# Fitting a minibinder to a Puccinia DUF4219 domain-containing protein

The site on this DUF4219 domain-containing protein from Puccinia posed a problem of mixed chemistry. Nonpolar side chains such as those of phenylalanine and isoleucine, which favor burial, lay among lysines and an arginine, whose charges need water or a polar partner.

Target sequence: MDTINPTILKTPIEAIPVLTKENFSTWRARITALFKLGGLKDQILEGEPALKDNDNTILCAIILAKLSTTTHNNVVNSTNEADAIELLKNIQKRFVSTEPSNQARVYNLFANIAFDASNIKTFITKVRSALVKMKEVGVIIPKDILTYDLL

Starting binder sequence: SNEIDEDLDDIAGLARFIKDFLDENPGILPAVLSRIASLLEGPDDYQFPLYREKIERSARETGDFAAAERRLRELDAIAAEFDAVLADVRARS

Co-folded model of the target and the binder:
Amino acid sequence: MDTINPTILKTPIEAIPVLTKENFSTWRARITALFKLGGLKDQILEGEPALKDNDNTILCAIILAKLSTTTHNNVVNSTNEADAIELLKNIQKRFVSTEPSNQARVYNLFANIAFDASNIKTFITKVRSALVKMKEVGVIIPKDILTYDLL
Amino acid sequence: SNEIDEDLDDIAGLARFIKDFLDENPGILPAVLSRIASLLEGPDDYQFPLYREKIERSARETGDFAAAERRLRELDAIAAEFDAVLADVRARS
């Protein structure tokens, strides 16, 4: 029977950074390690068996404490705010697509599109799809520049 | 043939799509703008000379020179639209 003990987990919890696009891989690894120490790795990976109410409450509090206000507003809603697994699923969905390695892959697909006069419809479809995809993964507008300008 | 007309419509649609995309995304990353500019450059180097030759060849094969004249005017209009969008891309750089 797996149970989270907040007192024993203080140091691992403090080691979890506030989530950013640059640290998502590290953030996820440390959140996952926290679940594993609580014996809950299968729940996070497979979604079953369901979390006990106490474990879910503790995990929600921990996850929410490691989100900035901006990230919170973008990923937390009435559907997932009291469900640690759904909250993690939504966070992973939004942040995996915007990881720097995926952004580089998507940009390179666009940059390597070559004109093909024998198959113009395919060429145009590739260009349209690549531009849309780059917008979806956050390549189009640099987030660092926008953040810097606000400071 | 109808394939040529469909291709011209598609190319014109690409120009409009890129224009709309630029309007919807005013802070576009310079590397992306540079690559969009590369796609829009020519008619001479990449897209329009090949289509001009294709239109002219179709006219010789079919004898339909009226269709060729219309298609060449449309291609010129599309090239002008590409130039206008390219100017917009460069103004954002």
């Amino acid at each position: 029977m797996d149970t989270i003990n907040p007192t024993i987990l203080k140091t691992p919890i403090e080691a979890i950074p506030v989530l950013t696009k640059e640290n998502f891989s590290t953030w996820r690894a440390r959140i996952t390690a926290l679940f594993k120490l609580g014996g809950l790795k299968d729940q996070i990976l497979e979604g079953e068996p369901a979390l006990k109410d106490n474990d879910n409450t503790i995990l929600c509090a921990i996850i929410l404490a490691k989100l900035s206000t901006t990230t919170h507003n973008n990923v937390v809603n009435s559907t997932n705010e009291a469900d640690a697994i759904e909250l993690l699923k939504n966070i992973q969905k939004r942040f995996v697509s915007t990881e720097p390695s995926n952004q580089a892959r998507v940009y390179n697909l666009f940059a390597n599109i070559a004109f093909d006069a024998s198959n113009i419809k395919t060429f145009i479809t590739k260009v349209r799809s690549a531009l849309v995809k780059m917008k979806e993964v956050g390549v189009i507008i640099p987030k660092d520049i926008l953040t810097y300008d606000l400071l | 043939s109808n394939e040529i007309d469909e291709d011209l419509d598609d190319i014109a649609g690409l120009a409009r799509f890129i224009k709309d995309f630029l309007d919807e995304n005013p802070g576009i990353l310079p590397a992306v703008l540079s690559r969009i500019a590369s796609l829009l450059e020519g008619p001479d180097d990449y897209q329009f000379p090949l289509y001009r030759e294709k239109i002219e060849r179709s006219a010789r094969e079919t004898g339909d020179f009226a269709a060729a004249e219309r298609r060449l005017r449309e291609l010129d209009a599309i090239a002008a639209e590409f130039d206008a969008v390219l100017a917009d891309v460069r103004a954002r750089s």

The binder had 93 residues, so every residue numbered above 100 belongs to the target. Binder helix 1 ran along target I120, I124 and L131, the following loop met I140, and helix 2 reached Y107, F110 and F115.

All structures and binding outcomes here were computed, and none was measured by experiment. Each step applied three swaps together to the current lead, the best design up to that point.

## Step 1: G27→D, R35→F, P43→L

Introduced into the binder, G27→D, R35→F and P43→L reduced predicted affinity. Loop residue D27 met P142, and L43 in helix 2 reached F115 and F123. F35 still lay against F110 and A111 but lost arginine's hydrogen bonds to the backbone of A111 and I113, which may have outweighed the added packing. The starting design remained the current lead.

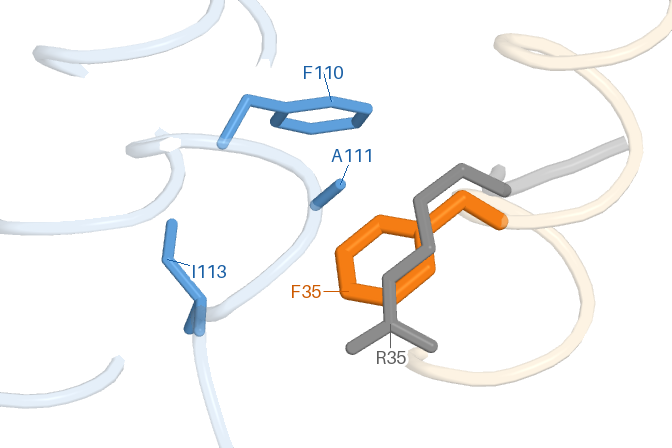
R35→F beside target F110, A111 and I113, with the old side chain gray, the new one orange and target residues blue. In every panel, a dashed line is a polar contact in that particular model; some don't hold up in repeat predictions, and the text doesn't count them.

## Step 2: E6→R, V32→L, Y46→R

Per the model, E6→R, V32→L and Y46→R probably lowered affinity, and they were dropped. R6 put a positive charge near K121, while R46 gave up tyrosine's contacts with F115 and F123. L32 traded Y107 for F110. Repulsion and lost nonpolar contact were both plausible costs.

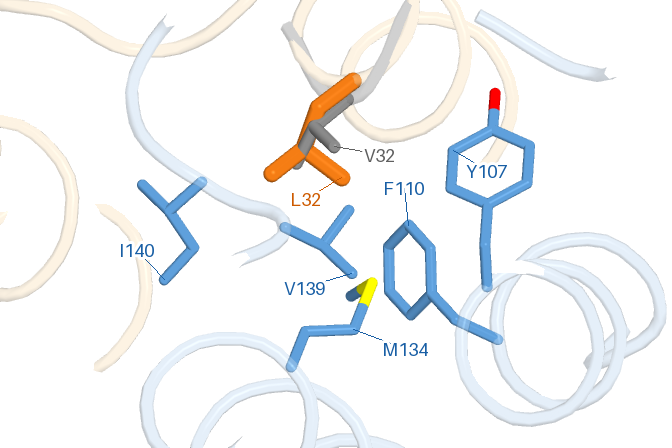
V32→L among target Y107, F110, M134 and I140.

## Step 3: L29→D, Y46→V, F65→L

Consider L29→D, Y46→V and F65→L, which left predicted binding about level and the lead unchanged. D29 lost V139 but kept its backbone hydrogen bond with I140, which needs no particular side chain. Neither V46 nor L65, in helix 3, held a steady target contact. Gains elsewhere, including a salt bridge from E6 to K121, may have offset the losses.

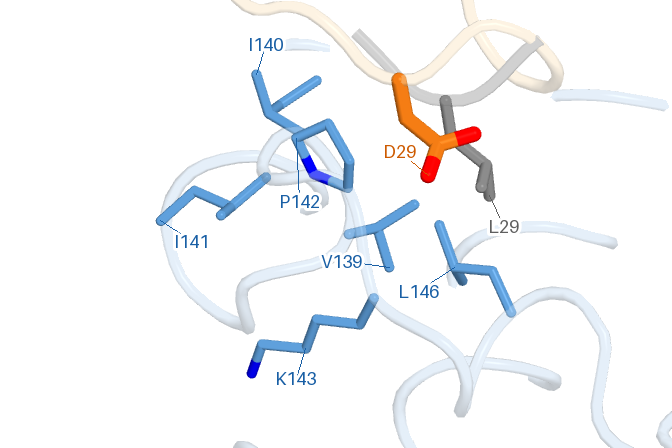
L29→D beside target V139, I140, I141 and P142.

## Step 4: I18→L, E24→H, G27→E

When I18→L, E24→H and G27→E were applied, predicted binding went down, so the lead stood. Positions 18 and 24 still only grazed L131 and K135, respectively, and E27 settled against P142. These contacts did not explain the decline.

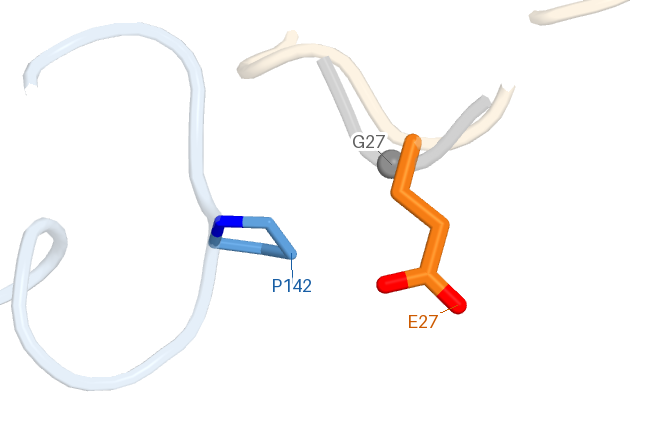
G27→E next to target P142.

## Step 5: L14→K, G27→I, L29→I

Introduced together, L14→K, G27→I and L29→I severely compromised predicted affinity and were discarded. The variant had no reliable placement on the target, so its contacts were unknown. L14 had rested on I124 and V127, where a charge would probably be costly, although the two loop swaps could also have contributed.

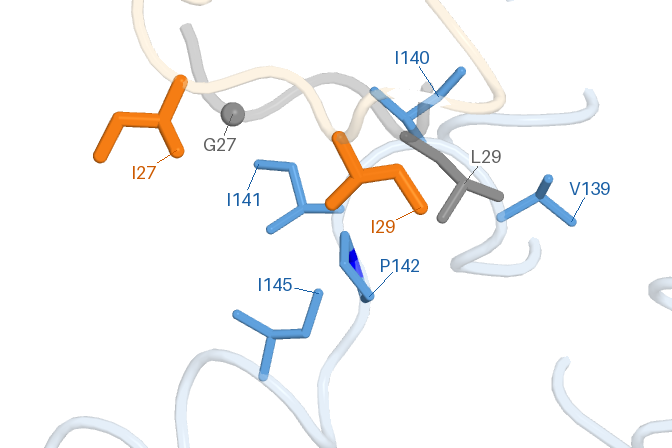
L29→I and G27→I near target V139, I140 and P142, with the variant laid onto the earlier pose.

## Step 6: F21→Y, Y46→I, Q47→I

Per the model, F21→Y, Y46→I and Q47→I probably boosted affinity, and this variant became the current lead. In helix 1, Y21 kept a ring against L131 and I140 and added a hydrogen bond to the L131 backbone. In helix 2, I46 retained F115 but lost F123, while I47 reached I120 as well as F115. The new bond and the more nonpolar residue at 47 may both have helped.

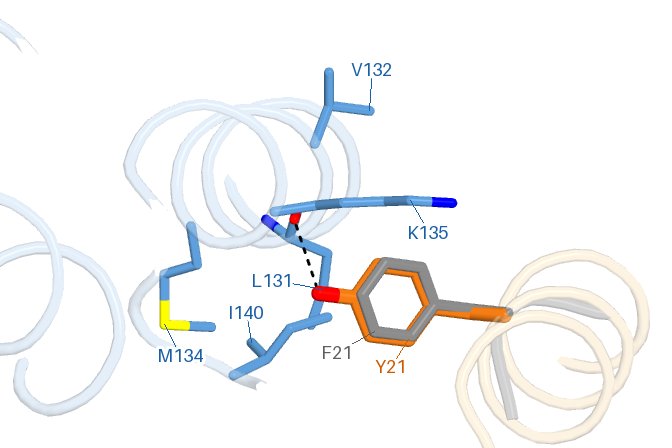
F21→Y among target L131, K135 and I140.

## Step 7: L14→I, Y21→H, L50→F

Next came L14→I, Y21→H and L50→F, which greatly worsened predicted binding and were dropped. No dependable pose emerged. Isoleucine branches closer to the backbone than leucine and may have fitted poorly against I124 and V127, while histidine offered L131 and I140 a smaller, more polar ring. The effect of replacing L50, beside A117, could not be separated.

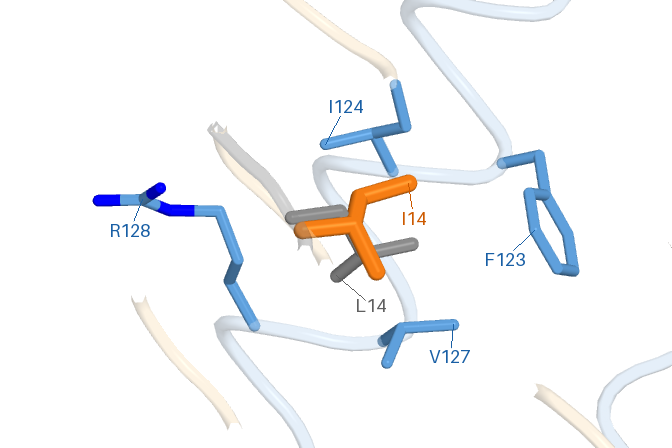
L14→I near target I124 and V127, with the variant superimposed on the earlier pose.

## Step 8: G13→Q, L14→I, G27→M

With G13→Q, L14→I and G27→M applied, predicted binding fell sharply, and the lead was retained. The complex was too uncertain to read. Both glycines had only brushed the target, so suspicion again fell on disturbed packing at position 14, though replacing glycine can also strain a backbone.

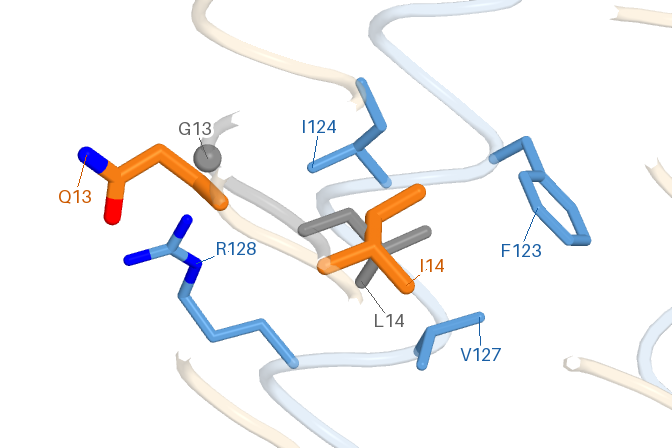
L14→I and G13→Q near target I124, V127 and R128.

## Step 9: D7→W, F17→E, I47→Y

Introducing D7→W, F17→E and I47→Y gave a much lower predicted affinity, and none was kept. The swaps removed the charge that paired with K121, the ring that lay on R128 and L131, and the compact side chain against F115 and I120. Without a trustworthy pose, any of these could have been responsible.

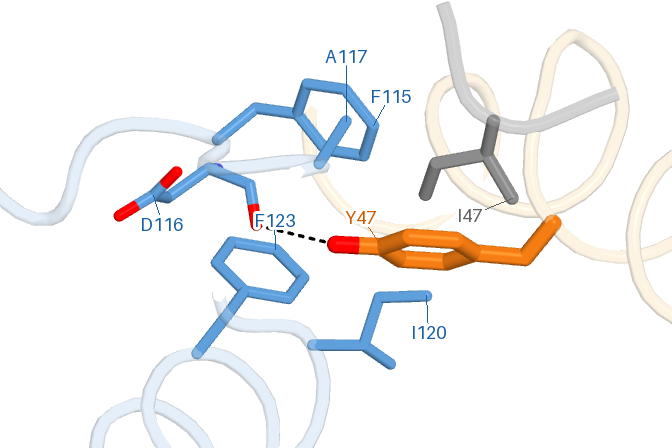
I47→Y near target F115, A117 and I120.

## Step 10: E3→K, A31→L, P43→I

According to the model, E3→K, A31→L and P43→I probably raised affinity, and all were carried forward. L31 lay against Y107, which alanine had scarcely reached, and I43 met F123, where proline had made no steady contact. K3 stayed off the interface. Fuller nonpolar packing was a likely reason, and removing proline may also have steadied helix 2.

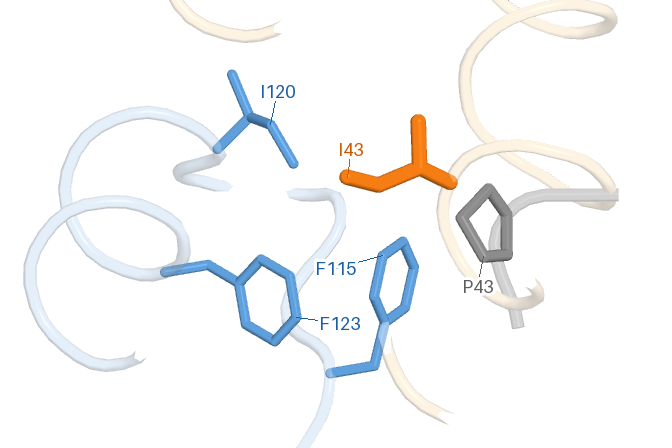
P43→I beside target F115, I120 and F123.

## Step 11: F17→S, L39→K, I47→L

Take F17→S, L39→K and I47→L, which weakened predicted binding and were set aside. S17 hydrogen-bonded to R128 but surrendered the ring's packing on R128, L131 and V132. K39 bonded to the backbone of A111 and I113 but left V127, and L47 kept the same partners. The new polar bonds apparently did not repay the lost packing.

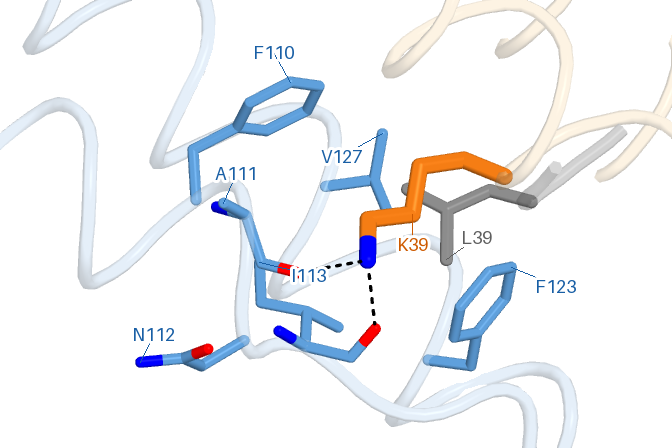
L39→K among target F110, A111, I113, F123 and V127.

## Step 12: F17→G, I28→V, R35→Y

Once F17→G, I28→V and R35→Y were applied, predicted binding dropped steeply, and the lead held. The binder could not be placed with confidence. Glycine removed the ring covering L131 and may have loosened helix 1, while tyrosine probably could not reproduce R35's bonds to the target backbone. I28 had only skimmed I140.

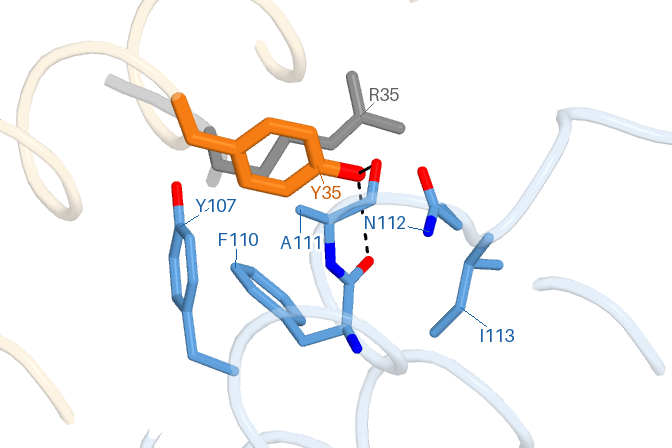
R35→Y near target Y107, F110, A111 and I113.

## Step 13: L29→M, L31→F, G42→T

Introduced into the lead, L29→M, L31→F and G42→T roughly conserved predicted affinity and were not adopted. M29 preserved the backbone bond with I140 and extended to Y148, F31 took leucine's place on Y107, and T42 made no lasting contact. Positions 29 and 31 seemed to accept other nonpolar shapes.

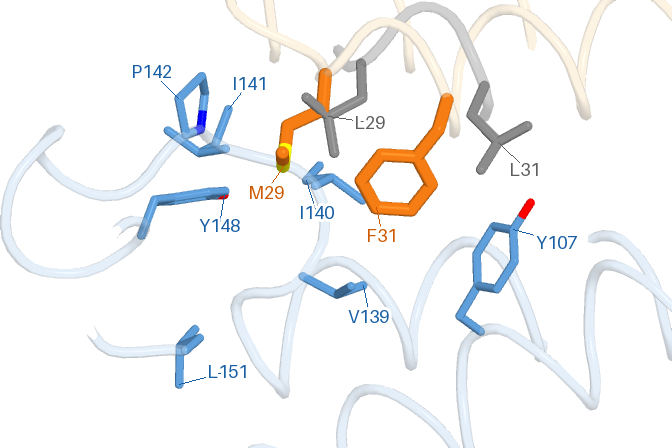
L29→M and L31→F beside target Y107, I140, P142 and Y148.

## Step 14: F17→Y, Y21→L, R35→M

Per the model, F17→Y, Y21→L and R35→M probably lowered affinity, leaving the lead in place. Y17 kept R128 and L131 but lost V132. L21 stayed on L131, and M35 lay against Y107, F110 and M134, but both gave up hydrogen bonds to the target backbone, a plausible source of the decline.

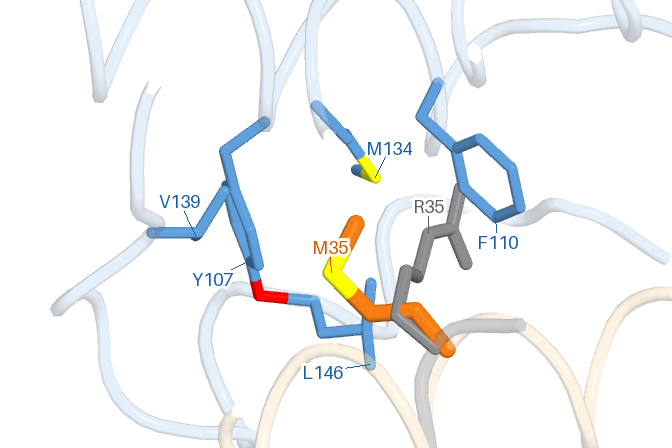
R35→M near target Y107, F110 and M134, with the old binder laid onto the new pose.

## Step 15: L14→Q, I28→T, I36→M

Consider L14→Q, I28→T and I36→M, which worsened modelled binding and were not kept. Q14 stayed on I124 and hydrogen-bonded to R128, T28 met I140, and M36 remained on L131, while L39 lost V127. Stripping water from an amide beside I124 may have cost more than its new bond returned.

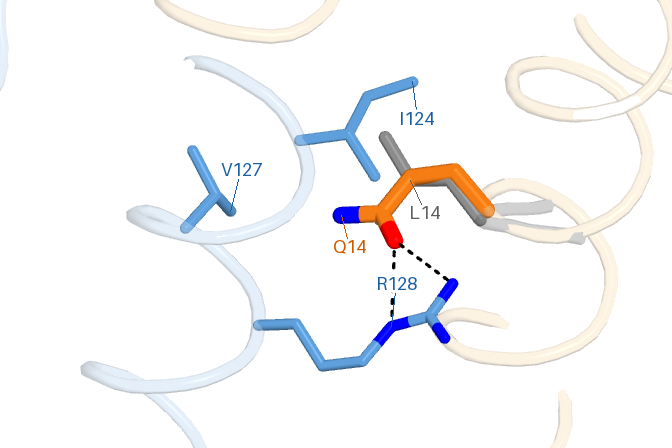
L14→Q beside target I124, V127 and R128.

## Step 16: Y21→F, R35→F, R90→K

When Y21→F, R35→F and R90→K were applied, predicted binding fell far below that of the lead, which was retained. F21 lost its bond to the L131 backbone and its contact with I140. F35 lay on F110 and M134 without bonding to A111 or I113. Position 90 was off the interface, so the phenylalanines were the likelier causes.

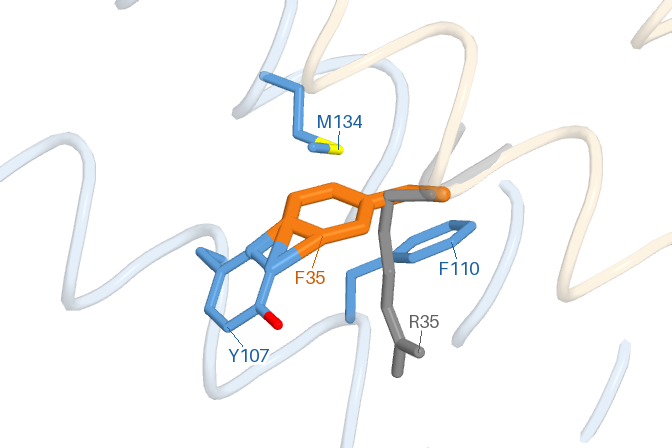
R35→F near target Y107, F110 and M134, with the old binder superimposed on the new pose.

## Step 17: L50→F, E56→L, V85→I

Introduced together, L50→F, E56→L and V85→I improved predicted affinity, making this variant the current lead. L50 had lost steady contact with the target, whereas the larger F50 reached A117 and S118 in a target loop. This was the most direct explanation, though L56 and I85, both off the interface, might have acted through the binder's fold.

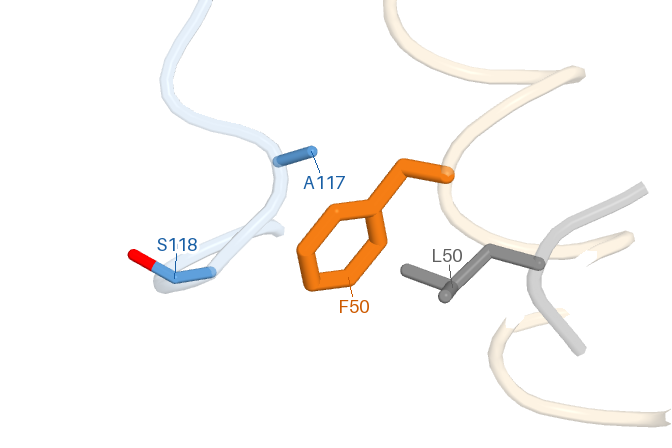
L50→F beside target A117 and S118.

## Step 18: D10→S, I28→A, I43→T

In the model, D10→S, I28→A and I43→T probably reduced affinity, and they were dropped. S10 lost the salt bridge to K121, and the smaller, more polar T43 no longer rested on F123. Either loss could have mattered, while position 28 remained at the fringe of I140.

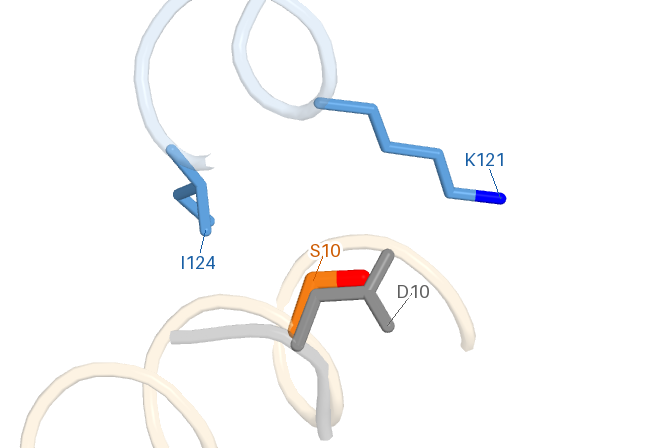
D10→S near target K121 and I124.

## The resulting design

The best design came from step 17 and was predicted to bind far better than the start. It carried E3→K, F21→Y, A31→L, P43→I, Y46→I, Q47→I, L50→F, E56→L and V85→I.

Final binder sequence: SNKIDEDLDDIAGLARFIKDYLDENPGILPLVLSRIASLLEGIDDIIFPFYREKILRSARETGDFAAAERRLRELDAIAAEFDAILADVRARS

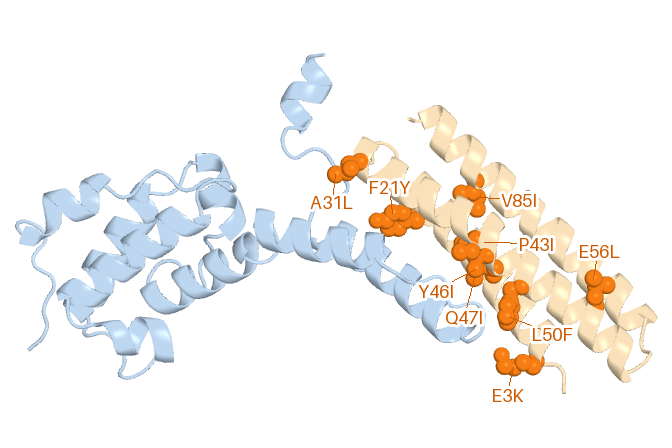
The final complex, with the target pale blue, the binder pale orange and side chains that differ from the start as orange spheres.

## What this target wants from a binder

Because the swaps came in groups, preferences at single positions remained inferences. On binder helix 1, the predictions favored leucine at 14 against I124 and V127, phenylalanine at 17 over R128 and L131, and acidic residues at 6, 7 and 10 near K121. On helix 2, they favored a long nonpolar face: L31 on Y107, L39 and I43 on F123, I46 on F115, I47 on I120, and F50 on A117 and S118.

They also favored polar links among these contacts. Tyrosine at 21 bonded to the L131 backbone, and position 29 kept its backbone bond with I140 as leucine, aspartate or methionine. Arginine at 35 bonded to the backbone of A111 and I113 in earlier leads, and to Y107 in the final design.

Every variant that replaced L14, F17, Y21 or R35 was predicted to bind less well, as was every variant that replaced the loop's G27. The predictions likewise argued against placing positive charge near K121 or trading nonpolar packing for a new hydrogen bond.